# A helical minibinder for the putative kinase inhibitor of the DLP12 prophage

The binder covers a surface made mostly of loops on this bacterial target, the putative kinase inhibitor of the DLP12 prophage. Proline and aromatic side chains lie among polar groups there, with a strand and a helix also contributing. All structures and binding outcomes here are computed, not measured.

Target sequence: MRSFVRGMLLLAALALPEAGFAAEFSLTSPTIKDHSTIGNDHVFNGFGCAGQNVSPQLLWEHAPKDTKSFALTMYDPDAPTGSGWWHWVIFNIAPTVTSLPAGAGKSDSSSAPQGSIQSMTDFGQPGYGGPCPPSGDKPHRYIFTLYALKVDQLPLKPEASGAMVGYYLKQNALAKTSFTGMYGR

Starting binder, 69 residues: MSKEEKELIGDLEMYMQMMKALARNFKELMKFFSKEEQKDIRKWFKEDYQELLKKFNKALKKLKKLQKQ

Backbone model:
Amino acid sequence: MRSFVRGMLLLAALALPEAGFAAEFSLTSPTIKDHSTIGNDHVFNGFGCAGQNVSPQLLWEHAPKDTKSFALTMYDPDAPTGSGWWHWVIFNIAPTVTSLPAGAGKSDSSSAPQGSIQSMTDFGQPGYGGPCPPSGDKPHRYIFTLYALKVDQLPLKPEASGAMVGYYLKQNALAKTSFTGMYGR
Amino acid sequence: MSKEEKELIGDLEMYMQMMKALARNFKELMKFFSKEEQKDIRKWFKEDYQELLKKFNKALKKLKKLQKQ
């Protein structure tokens, strides 16, 4: 035991990383900083909100090299449904794709990556639906999660719920990364 | 129409949509569970649905009070 601990300390000293050389799988948006307020361009148009309902531009880096596809979700855990609210679900994104432009979440999928599938949200239709929490609630968390998957396609159709897709994402993920936008009214 | 009235109307629409989403998701879940498991899921659904209905009724009561003024 003591000899093992002493050997581990020597190995740790030899293996200390240089500052700043480690890169992590990361997801960002130029218009939504992590834990910042989501701007009106991305807010829902309905339920008393008058946003533009445009999905944000998303960028990612340093995906695992064995990645066969990506999936992206936007999920509000604070919605008073007992099970949150799935705002956006898209999967089968090709592994060569490293970004989504603003507006990729149009309900007709006209700006989505070729071969990708947008599936059912809790709005009852595919495509991006922006924040509009109940008035007077404290700001809700809107979690954007990117999954790097070990399969090229999920065996799911557009009618699959966010929970169903989430189950398959968990089973097939090599890695995931997220950021959180905030919104309240 | 006042700002408060517009917000309450929006909240009513939202709670209705939340109740619809909860019911839709419940129907999907029922397809995958045994009869014994379904008893618990029905209980959870009923509880969550009733909480949404309480929020809806509270917002509706506030809206009616504003419209009487």

The binder's first helix runs from the target's Ser135 and Arg185, past Phe47, Trp85 and Asp122, to Met164. Its second helix rests against the target's Pro80 and Thr81. Each step alters the working design, the best binder so far, and is judged against it.

## Step 1: E7Q

The E7Q change is predicted to be neutral for binding. Binder Glu7, early in the first helix, rests against the target's Ser135, and glutamine does the same, so that contact seems not to need a charge. Glu7 stays.

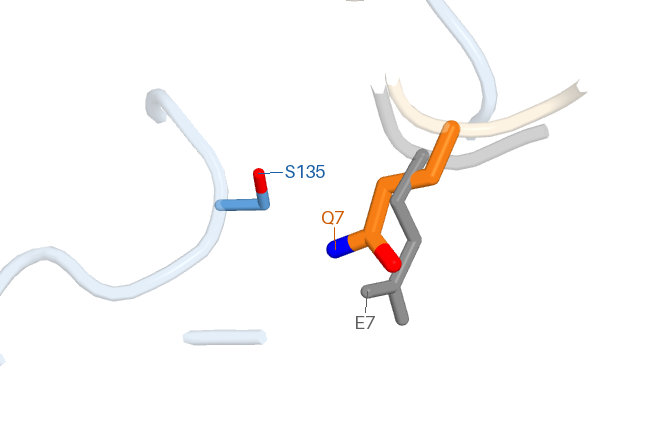
E7Q beside target Ser135, with the old side chain gray, the new one orange and the target's residues blue. In every panel, a dashed line is a polar contact in that particular model; some don't hold up in repeat predictions, and the text doesn't count them.

## Step 2: Q17N

With Q17N in place, computed binding stays level. Binder Gln17, midway along the first helix, touches the target's Phe47 and Trp85 and hydrogen-bonds to the Phe123 backbone. The shorter asparagine reaches only Phe47, yet the lost contacts carry no evident cost. Gln17 is retained.

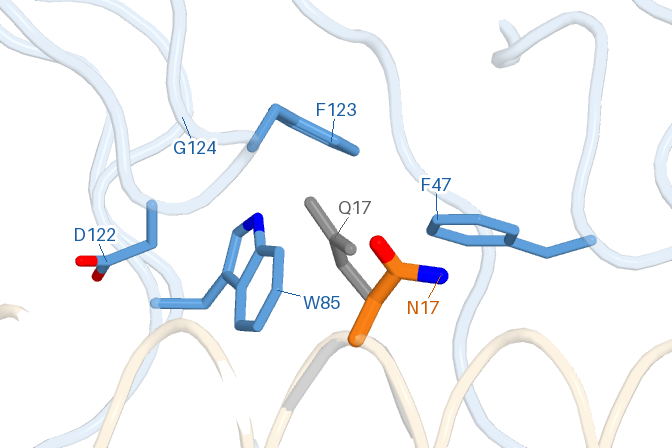
Q17N with target Phe47, Trp85, Asp122 and Phe123.

## Step 3: M14G

As a variant of the working design, M14G is a stronger predicted binder. Binder Met14 lies against the target's Phe47, Pro133 and Pro134, whereas glycine only grazes Phe47. Binder Gln17 also loses its Trp85 contact and Phe123 hydrogen bond. These losses do not explain the gain, though methionine may have crowded the target's loops. The swap is kept.

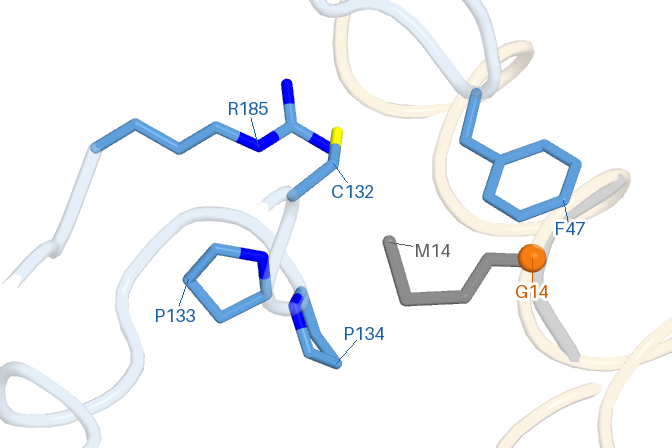
M14G with target Phe47, Pro133 and Pro134.

## Step 4: M18G

M18G is expected to improve binding. One turn further along, binder Met18 contacts the target's Pro80, Thr81, Trp85 and Pro134, while glycine just brushes Thr81 and Trp85.

Nearby, binder Tyr15 gains Pro80, and Gln17 regains Trp85 and hydrogen-bonds to the target's Asp122 backbone. Binder Asp11 and Ala21 lose their packing with Ser135 and Trp85, respectively. Removing bulk may let the helix seat better. M18G joins the working design.

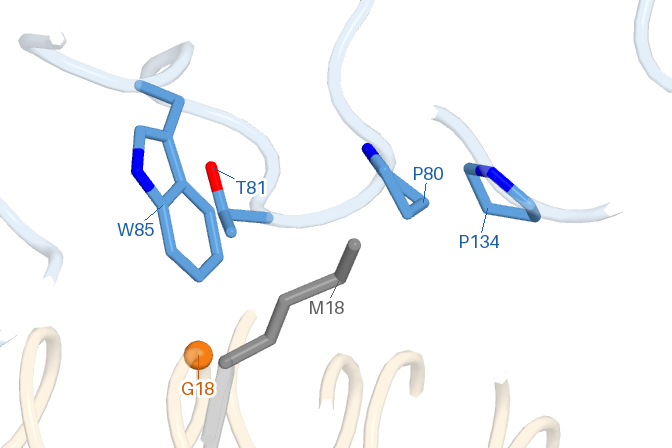
M18G with target Pro80, Thr81, Trp85 and Pro134.

## Step 5: A21G

The A21G change sharply hurts predicted binding. Binder Ala21 sits against the target's Asp122, and glycine makes no lasting contact. The methyl group may fill a small space, and it probably also steadies a helix that already holds several glycines. Ala21 remains.

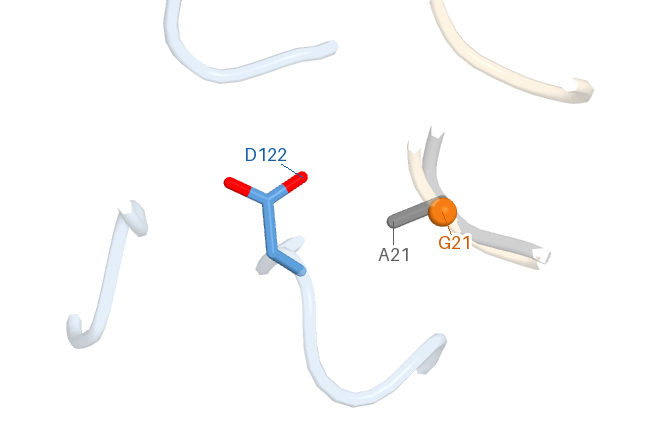
A21G beside target Asp122.

## Step 6: G10Y and Q17M

With G10Y and Q17M in place, modelled binding falls steeply. Binder Gly10 skims the target's Phe47 and Gly48. Binder Gln17 contacts Phe47, Trp85 and Phe123 and hydrogen-bonds to the backbones of Asp122 and Phe123.

The variant cannot be placed reliably on the target. Tyrosine may be too large, and methionine cannot make glutamine's hydrogen bonds, but the two effects are not separable. Both swaps are dropped.

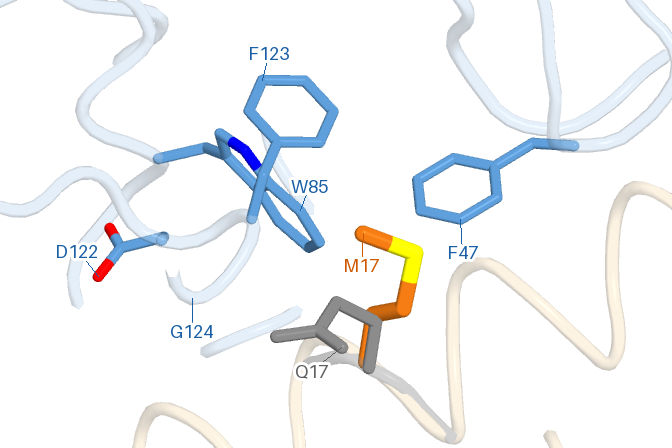
Q17M laid onto the earlier design's pose, with target Phe47, Trp85, Asp122 and Phe123.

## Step 7: E7D and W44D

The variant carrying E7D and W44D is a stronger predicted binder than the working design. Binder Asp7 keeps glutamate's contact with the target's Ser135 and adds a salt bridge to Arg185. In the second helix, Trp44 has no persistent target contact, while Asp44 touches the target's Arg2.

Binder Asp11 recovers its packing with Ser135, and Leu22 leaves Thr81. Acidic side chains plausibly suit these arginines, but neither swap can be credited alone. Both are carried forward.

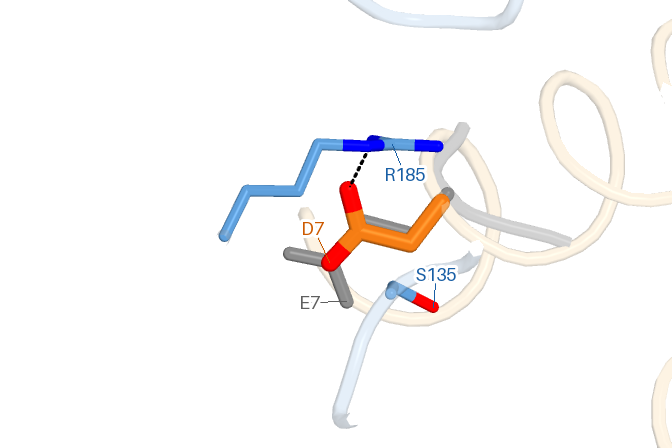
E7D with target Ser135 and Arg185.

## Step 8: G10I

G10I is expected to weaken binding greatly. Binder Gly10 passes lightly over the target's Phe47, Gly48 and Arg185, and with isoleucine no dependable binding pose emerges. Together with the tyrosine variant, this suggests there is little room for a side chain here. Gly10 stays.

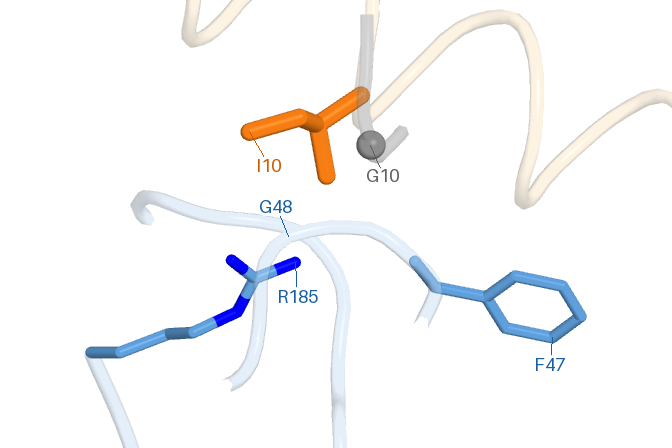
G10I with target Phe47, Gly48 and Arg185.

## Step 9: F32W and K55W

The combined F32W and K55W change is predicted to hurt binding severely. Binder Phe32, late in the first helix, lies against Met164, Tyr167 and Tyr168 of the target's helix. Binder Lys55, in the second helix, touches Pro80. The variant's placement is uncertain, so its contacts cannot be read. Either large ring might fit poorly, and neither swap is kept.

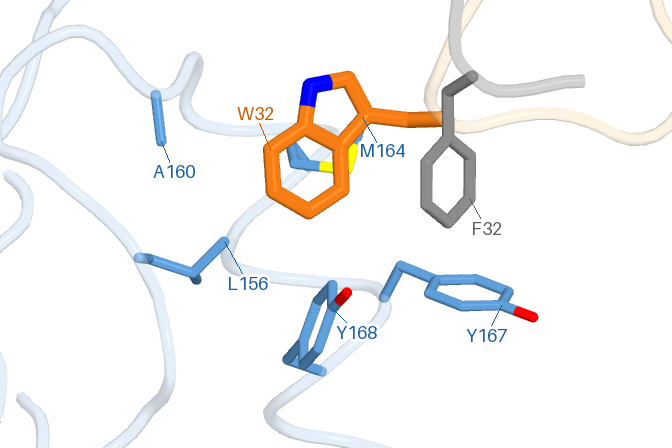
F32W laid onto the earlier design's pose, with target Met164, Tyr167 and Tyr168.

## Step 10: Y15F

With Y15F in place, predicted binding drops a long way. Binder Tyr15 rests on the target's Pro80 and Pro134, a common pairing for an aromatic ring. Phenylalanine keeps the ring, yet yields no trustworthy pose. The hydroxyl therefore seems to matter, although no hydrogen bond to the target accounts for it. Tyr15 is retained.

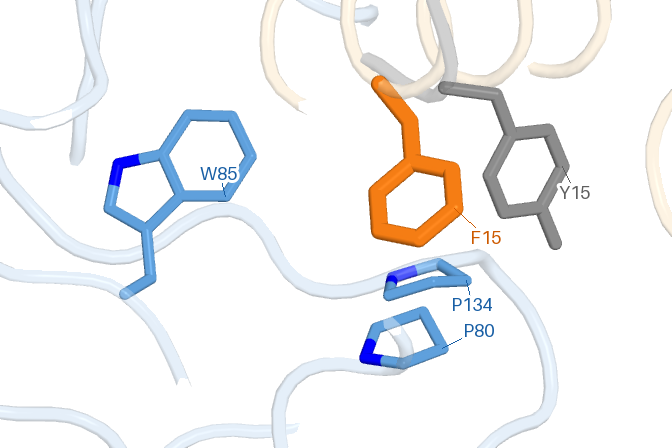
Y15F laid onto the earlier design's pose, with target Pro80, Trp85 and Pro134.

## Step 11: D44N

As a variant of the working design, D44N is an equally effective binder in the predictions. Asparagine gives up aspartate's contact with the target's Arg2. Elsewhere, binder Leu22, Phe33 and Phe45 pick up the target's Thr81, Tyr167 and Gly82, respectively, while Lys55 leaves Pro80. The charge at position 44 appears dispensable. The working design keeps Asp44.

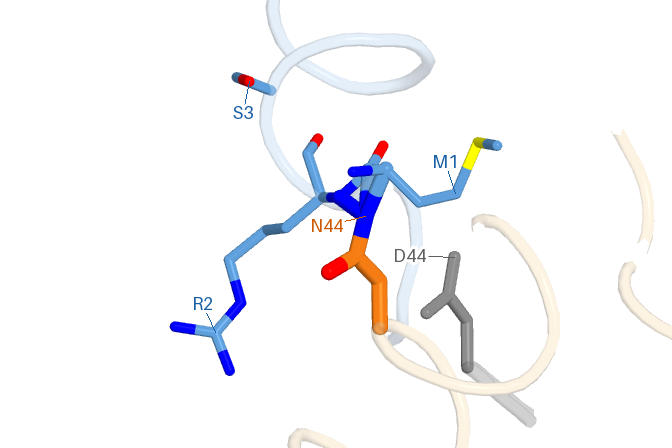
D44N with target Met1, Arg2 and Ser3.

## Step 12: A21I

A21I is expected to weaken binding substantially. Isoleucine keeps alanine's contact with the target's Asp122 and adds Trp85, and binder Leu22 gains Thr81. However, binder Asn25 loses its hydrogen bond to Asp122, Gln17 its packing with Phe123, and Arg24 its contact with Met120.

The branched side chain may prop the helix away from this loop. Since glycine also fares badly, the space appears sized for alanine, which stays.

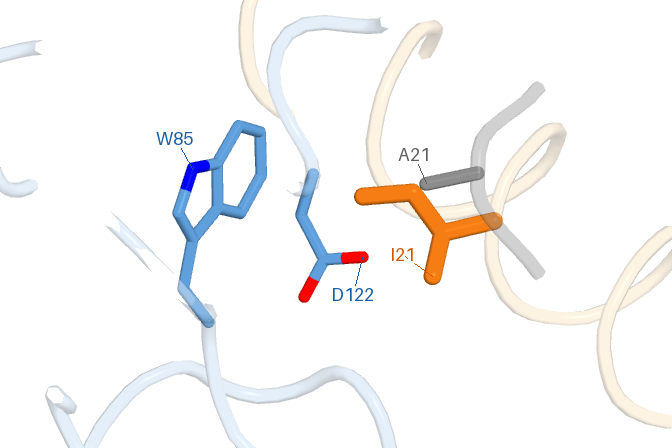
A21I with target Trp85 and Asp122.

## Step 13: Y15H

The Y15H change heavily hurts computed binding. Histidine keeps neither of tyrosine's proline contacts and finds no steady replacement. The binder shifts, and its Asp11, Arg24 and Glu28 lose packing with the target's Ser135, Met120 and Met164, respectively. As with phenylalanine, a ring alone seems insufficient to anchor the helix. The swap is discarded.

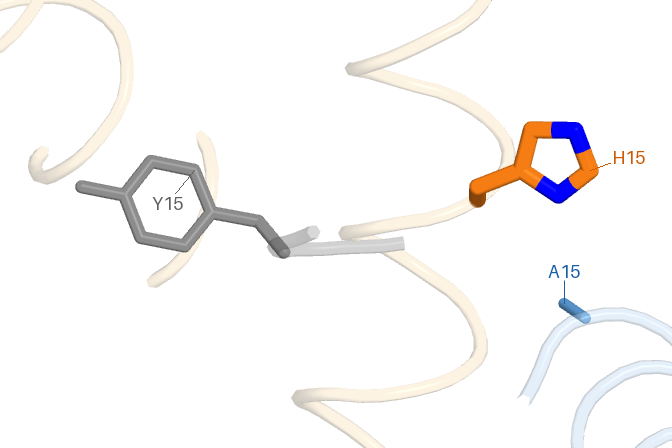
Y15H beside target Ala15, with the old binder laid onto the new pose.

## Step 14: R24Q and D48E

With R24Q and D48E in place, modelled binding falls. Binder Arg24 lies along the target's Met120 and hydrogen-bonds to the Glu159 backbone, and the shorter glutamine holds neither. In the second helix, Asp48 touches the target's Thr81 and Gly82. Glutamate keeps Gly82 but trades Thr81 for a hydrogen bond to Ser83.

Losing arginine's reach is a plausible cause, though either swap could be responsible. Neither is adopted.

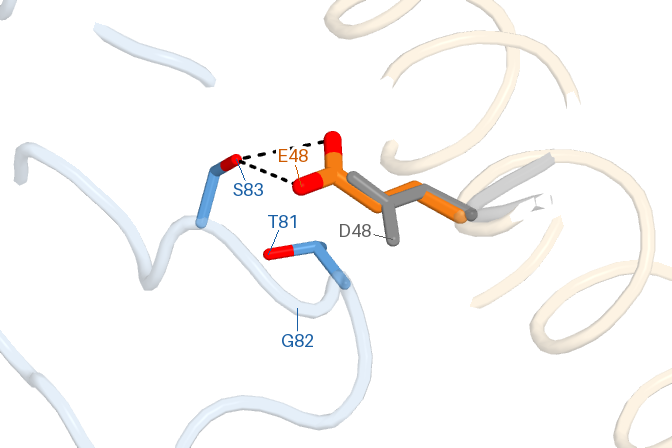
D48E with target Thr81, Gly82 and Ser83.

## Step 15: E13D

The E13D variant is predicted to bind about as well as the working design. Both acids touch the target's Phe47 from the binder's first helix, so this contact seems to tolerate a shorter side chain. Glu13 remains.

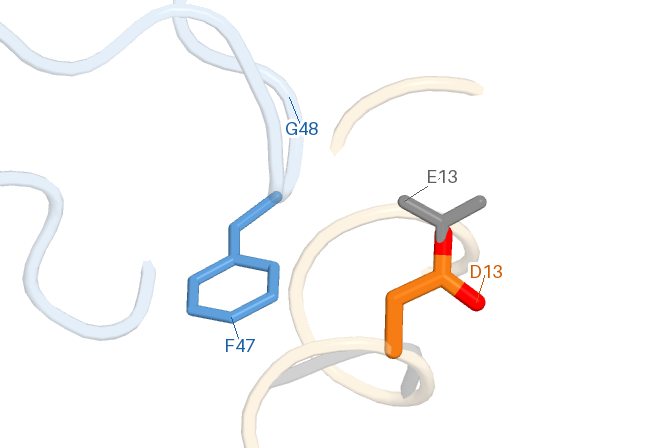
E13D with target Phe47 and Gly48.

## Step 16: Q17D

Q17D is expected to weaken binding drastically. Aspartate retains only the target's Phe47, giving up glutamine's packing with Trp85 and Phe123 and its hydrogen bonds to the Asp122 and Phe123 backbones. Binder Asp11, Arg24 and Phe32 also lose packing with Ser135, Met120 and Tyr168, respectively.

Asparagine is just as short and is tolerated in step 2, so a negative charge near the target's Asp122 may be the problem. That comparison is tentative, because the asparagine variant still has Met14 and Met18. Gln17 stays.

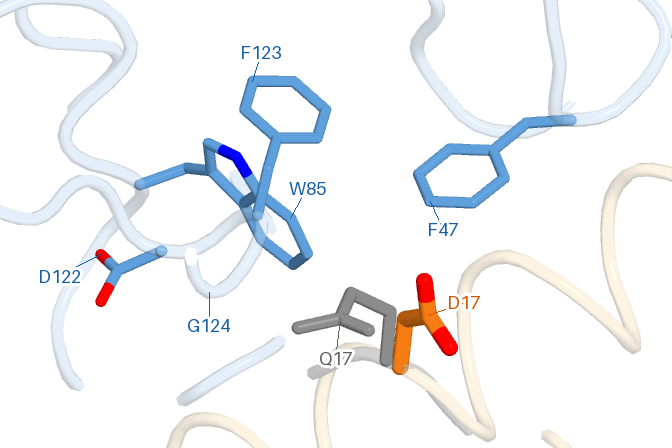
Q17D with target Phe47, Trp85, Asp122 and Phe123.

## The final design

The best design overall comes from step 7 and carries E7D, M14G, M18G and W44D. It is predicted to bind far better than the starting binder, with a confidently modelled interface.

Final sequence: MSKEEKDLIGDLEGYMQGMKALARNFKELMKFFSKEEQKDIRKDFKEDYQELLKKFNKALKKLKKLQKQ

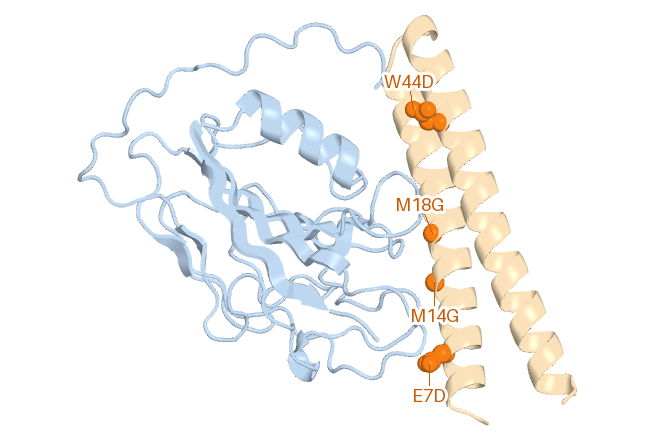
The final complex, with the target pale blue, the binder pale orange and the side chains that differ from the start as orange spheres.

## What this target wants from a binder

The predictions favor a first helix with little bulk where it meets the target's loops: glycine at binder positions 10, 14 and 18, and alanine at 21. Among these, Tyr15 covers the target's Pro80 and Pro134, and Gln17 offers a neutral amide to the backbones of Asp122 and Phe123.

At one end, the favored design sets Asp7 and Asp11 against the target's Arg185 and Ser135. Toward the other, binder Arg24, Asn25 and Glu28 hydrogen-bond to Glu159, Asp122 and Ser161, respectively, and Phe32 covers Met164, Tyr167 and Tyr168. Binder Asp48, Leu52 and Lys55 add contacts along the target's Pro80 to Gly82 loop. None of these side chains is changed alone in the final design, so their individual worth is uncertain. Position 13 accepts either acid, and position 44 aspartate or asparagine.

The predictions argue against bulk at position 10, methionine at 14 or 18, phenylalanine or histidine at 15, aspartate at 17, and glycine or isoleucine at 21. They also disfavor the pairs F32W with K55W and R24Q with D48E. Across this surface, they appear to reward a close fit more than extra hydrophobic bulk.